# Minibinder design review: a Bacillaceae PRD domain

The target is a PRD domain-containing protein from Bacillaceae, and the sequence used here may be just one domain of it.

Target sequence: MNQIQLEEKLSILLTSRVITKNAFNTTLNTFVFLSEKLKKEVIKDSEMFWTHMAMALTRIKEGESEEVPANAIINEMYETPYKSAIEEVIDFIHSLAGLELPEGELVYFYLHLHKVIESNK

Starting binder, 94 residues: MSELERALEEIRELEALVDAILERDPSGEIERVVERIRRYRDIVSNPAVRSALSEIVAAFDGADYSDPEFFRHSHRLEVRGLRLLLEAELEKEQ

In silico complex, binder last:
Amino acid sequence: MNQIQLEEKLSILLTSRVITKNAFNTTLNTFVFLSEKLKKEVIKDSEMFWTHMAMALTRIKEGESEEVPANAIINEMYETPYKSAIEEVIDFIHSLAGLELPEGELVYFYLHLHKVIESNK
Amino acid sequence: MSELERALEEIRELEALVDAILERDPSGEIERVVERIRRYRDIVSNPAVRSALSEIVAAFDGADYSDPEFFRHSHRLEVRGLRLLLEAELEKEQ
């Protein structure tokens, strides 16, 4: 997926009121941030991550969130060599969106950012 | 029935099955739906439909059903987002 393809998908979701403008902007700018970090214009195997992120940011803003068991968080987070890079991306998201991801979303983001970084190194 | 409508039938079934994992074991049903999606993806001409079906196939490849709460969290928003995306495409045709 490249930036143009992502923006086109996010625009459909935004104009259909599926996602918020904050989710649109944060997701698109996070793609640019990760693209620069990886030095890749195309981020392979990431389509599901961007879709989930835009949906999650919209749900959190609307006061809807899900909890994931703490043991799942611990087990998955310790298994990545990319912890520093993942935390930089998460910090970028928190700063730009003006919110903090609940623990359930942090587990999802760690797991999937690991897979995305692994596939694009 | 259009390619969009056909794909939405499968995606809605998949979404319901993902949501069911907290109450029962839908893994066999999920795998059968994903297999139908894979076969349909291979013959679909609509680029938006083919892309959404390809994302689903990739997301469920090697899926781990051992933690139902994590499985549902990992797949629920993705499937819902793709459903809503294709619903938006269908509305543009009307």

The site is mostly helical. It runs from target residues K9, I12 and V18, across M48, H52, M55 and R59, to Y108, L111 and a loop carrying E66 and P69. The binder meets it mainly through helix 4, with some help from helix 3.

All structures, and all gains or losses of binding, are computed rather than measured. Each round makes its swaps in the best design so far.

## Helix 4 and the middle of the site

Round 1 makes H73T. The binder's histidine rests against target H52, V68, E105 and Y108, with hydrogen bonds to E66 and E105. Predicted affinity falls, and the variant has no reliable pose. Threonine may be too short to span this pocket.

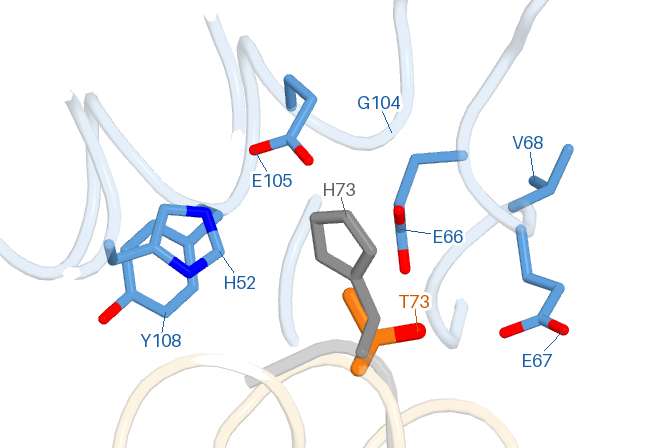
H73T near target H52, E66, E105 and Y108, with the old side chain gray, the new one orange and target residues blue. Throughout, dashed lines are the polar contacts of just the one model drawn; the text goes by what most predictions agree on, which may be fewer bonds.

Round 2 tries E78I, replacing a glutamate that touches target M48 and hydrogen-bonds to Y108. The result is a fall in predicted affinity. The binder cannot be placed with confidence, but isoleucine's inability to form a side-chain hydrogen bond is a plausible cause.

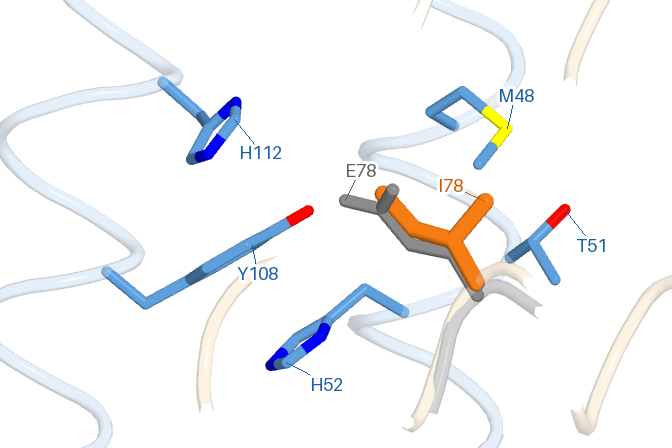
E78I laid onto the earlier pose, beside target M48, T51 and Y108.

Round 3 puts H73N into the pocket lined by target H52, V68, E105 and Y108. Predicted affinity falls, with no dependable model of the complex. In this background, asparagine apparently cannot make up for the ring's contacts.

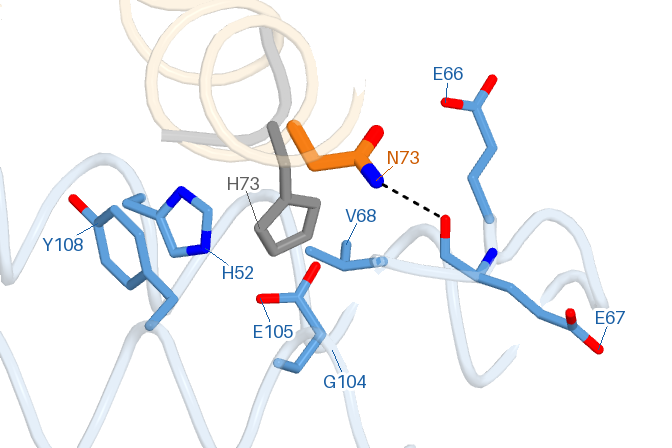
H73N among target H52, E66, E105 and Y108.

Round 4 combines F70V + H73N, changing that histidine along with the phenylalanine that lies on target V107 and L111. Predicted affinity falls for the pair, and its placement is uncertain. Valine offers less hydrophobic surface, but H73N already loses alone, so valine's share is unknown.

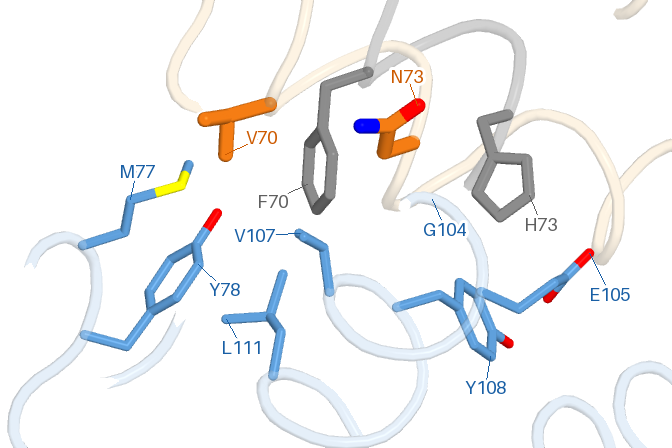
F70V + H73N near target E105, V107, Y108 and L111.

In round 5, F70L + E78M replaces the ring on target V107 and L111 and the carboxylate bonded to Y108. Predicted affinity falls. No trustworthy pose emerges, and lost aromatic packing, lost polarity or both could be responsible.

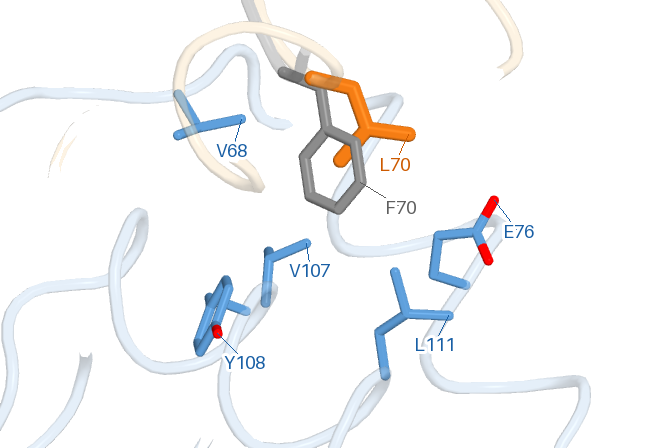
F70L laid onto the earlier pose, near target V107, Y108 and L111.

Round 6 tests R80W. The arginine leans on target M55, close to the like charge of target R59. Predicted affinity falls, leaving no clear binding mode. Any relief from repulsion may be outweighed by the difficulty of fitting a rigid indole.

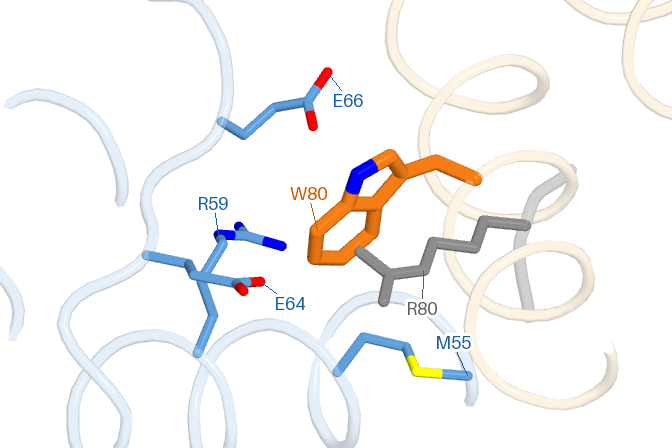
R80W beside target M55, R59 and E66.

Round 7 brings H73E + L84S, altering the histidine bonded to target E66 and E105 and the leucine covering V18. Predicted affinity falls, and the pose is unresolved. Placing an acid between two acids and removing a hydrophobic contact are both plausible costs.

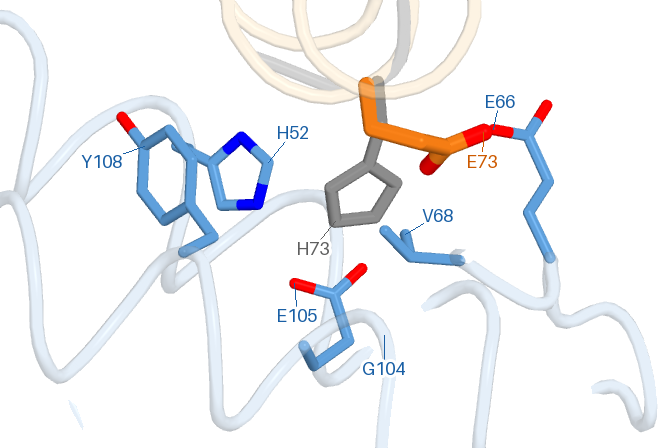
H73E laid onto the earlier pose, among target H52, E66 and E105.

## The rim of the interface

Round 8 makes E69D + A88L at opposite ends of helix 4, where the glutamate meets target P69 and the alanine grazes I12 and S16. Predicted affinity falls. Without a reliable pose, the effects of shortening one side chain and enlarging the other remain unexplained.

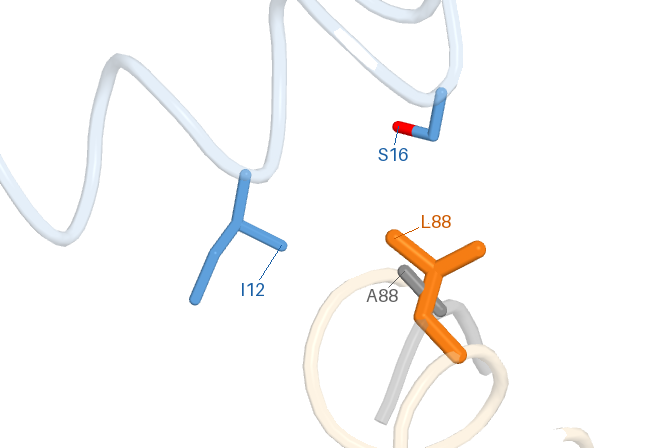
A88L next to target I12 and S16.

Round 9 moves to helix 3 with A59V, at an alanine that only brushes target M48. Here predicted affinity falls, and the binder's position is uncertain. There may be little room for a larger residue, and valine also suits helices less well.

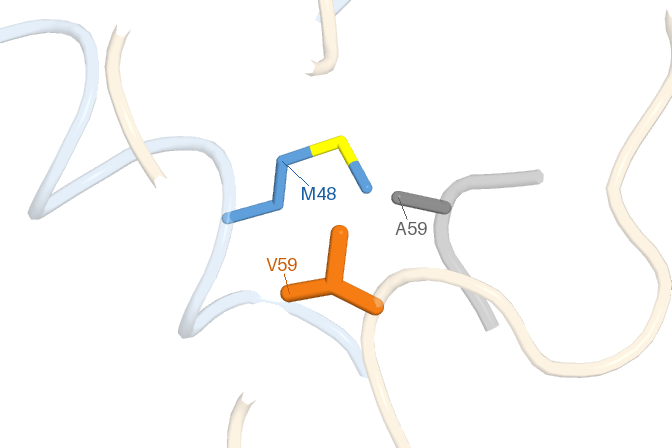
A59V facing target M48.

The swap in round 10 is L85M, at a leucine resting on target K9. Predicted affinity falls, with no convincing complex. A longer, more flexible side chain may fit this spot poorly.

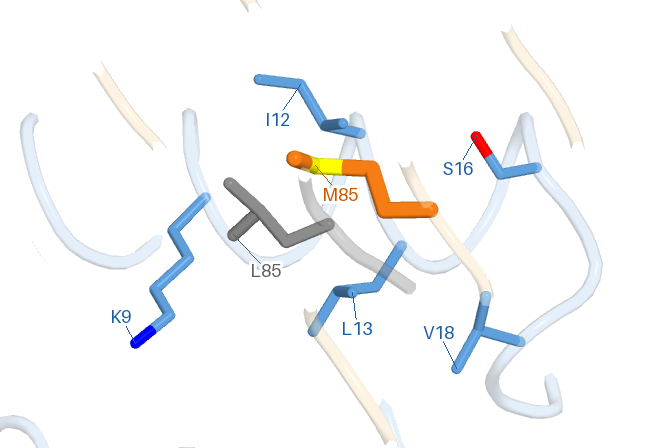
L85M near target K9, I12, L13 and V18.

Round 11 tries E69L where the binder's glutamate contacts target P69. A fall in predicted affinity follows. No new contacts can be assigned, though this loop-facing position may prefer a polar residue of glutamate's length.

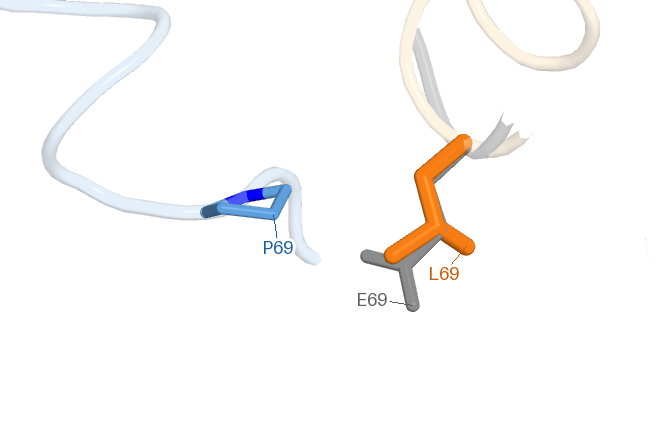
E69L laid onto the earlier pose, beside target P69.

Round 12 makes F70I, removing the ring from target V107 and L111. Predicted affinity falls, so the starting binder remains the best design so far. The pose is unreliable, but the result suggests that a branched aliphatic group cannot replace the broad aromatic face.

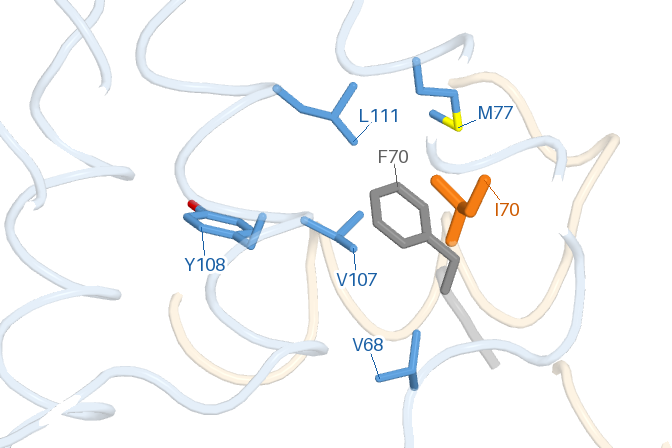
F70I near target V107, Y108 and L111.

## From target R59 to the I12 patch

Round 13 introduces L77D at a leucine that sits against target H52, M55, A56 and R59. Predicted affinity rises sharply, and the swap is carried forward. D77 forms a salt bridge with R59 and a hydrogen bond to H52 while still touching H52 and M55. These polar partners probably reward a carboxylate enough to offset the nearby target E66.

The pose also shifts. Binder F70 leaves target V107 and gains H112 and K115, while binder E69 reaches target I73. Binder E55 and H73 lose their packing against target E47 and E105, respectively. Some of the benefit may come from this reseating.

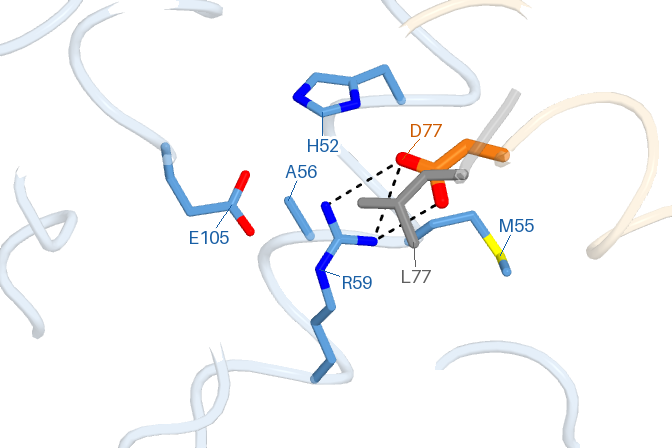
L77D among target H52, M55, A56 and R59.

Round 14 tests L85V, with the leucine now lying on target I12. Predicted affinity rises, and valine stays. It touches the same I12, so the contacts do not explain the gain, although a preference for compactness would also fit the result for methionine.

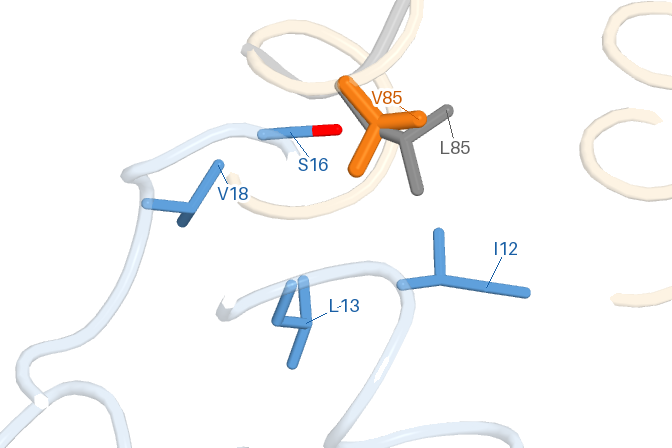
L85V beside target I12, L13, S16 and V18.

Round 15 makes G81A at a glycine only just within reach of target L13, V18 and M55. With a rise in predicted affinity, this becomes the best design so far. The new methyl meets M55, and binder E78 gains contact with target T51, while binder E69 loses packing against target A70. Alanine probably fills a small gap and steadies the helix.

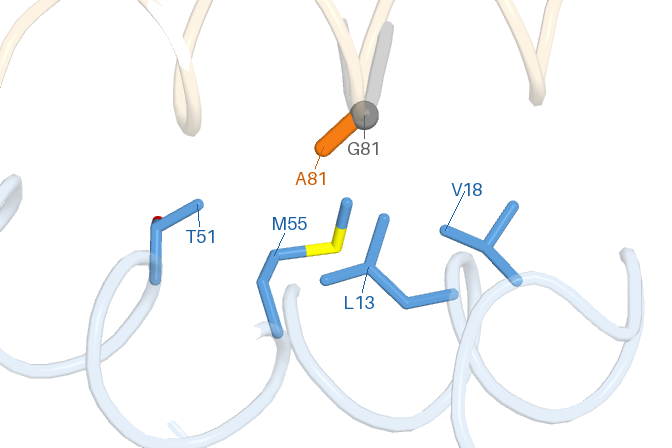
G81A facing target L13, V18, T51 and M55.

## Helix 3 and the central pockets

Round 16 applies E55D to the binder's salt bridge with target K9. Predicted affinity holds about level, and glutamate is retained. The shorter aspartate has no consistent target contact, which suggests that this bridge contributes little.

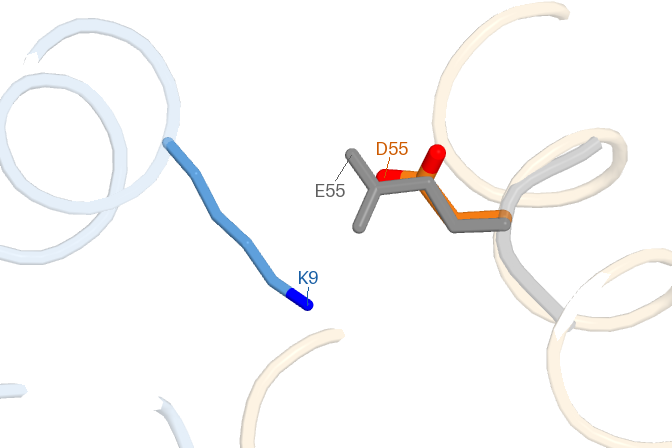
E55D near target K9.

Round 17 pairs S51R + H73N. The serine has no regular partner on the target, and the histidine now lies against target H52, E66 and Y108. Predicted affinity rises, and both swaps are kept. Binder R51 reaches target I12, while N73 hydrogen-bonds to target H52 and H112 and stays against Y108. Binder E78 also picks up target M48.

Neither swap is isolated in this background. Since H73N lowers predicted affinity in the starting binder, either the shifted pose gives asparagine better partners or R51 compensates for it.

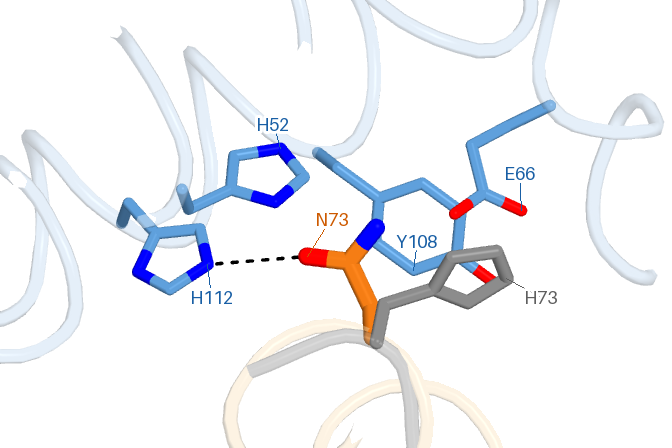
H73N among target H52, E66, Y108 and H112.

Round 18 makes A59D + A81V, at alanines that respectively skim target M48 and press against M55. Predicted affinity falls steeply, and neither swap is kept. Binder D59 contacts M48, and V81 meets target K9, L13, T51 and M55 in a shifted pose. Binder R51 loses target I12, and F70 trades target H112 and K115 for I73. Binder E55 comes against target E47, and binder E69 nears the like charge of target E67. Valine may wedge the helix out of position, but the aspartate could share the blame.

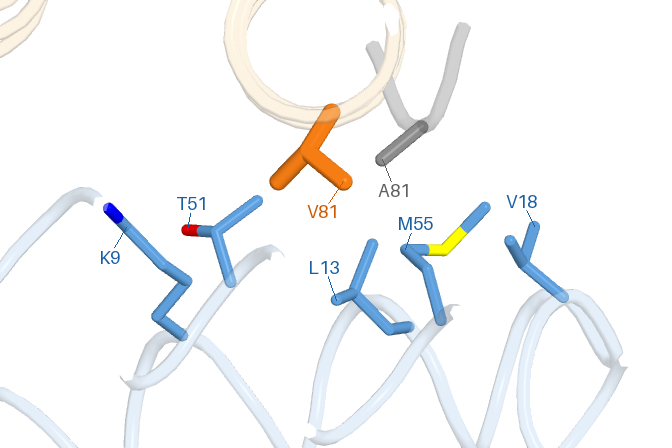
A81V among target K9, L13, V18, T51 and M55.

## The interface as a whole

The best design overall comes from round 17 and carries S51R + H73N + L77D + G81A + L85V. Its predicted affinity is far above that of the start, and its interface is modelled with confidence.

Final sequence: MSELERALEEIRELEALVDAILERDPSGEIERVVERIRRYRDIVSNPAVRRALSEIVAAFDGADYSDPEFFRNSHRDEVRALRLVLEAELEKEQ

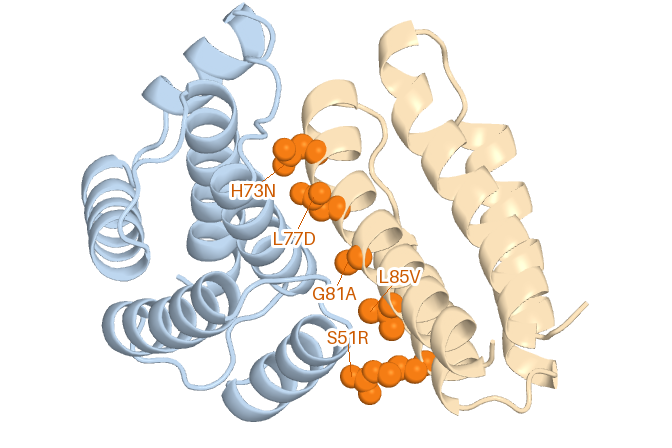
The final complex, with the target pale blue, the binder pale orange and side chains that differ from the start as orange spheres.

The predictions favor a helix with a polar center and hydrophobic flanks. The clearest preference is for aspartate at binder position 77, facing target H52 and R59. Binder E78 is worth keeping, and in the final model it bridges to target K9 and hydrogen-bonds to T51. Position 73 suits a hydrogen-bonding side chain matched to the pose: histidine at the start, or asparagine in the later design with R51.

On one flank, the models favor aromatic F70 against target L111, H112 and K115, with binder E69 along the P69 loop. On the other, they favor compact A81 and V85 against target M55 and I12, with binder R80 and L84 left in place. The salt bridge from binder E55 appears dispensable.

They argue against aliphatic replacements for binder F70, hydrophobic residues at 69 or 78, threonine or an acid at 73, tryptophan at 80 and methionine at 85. Positions 59 and 81 look safest as alanine, although the size limit at 81 rests on a paired swap.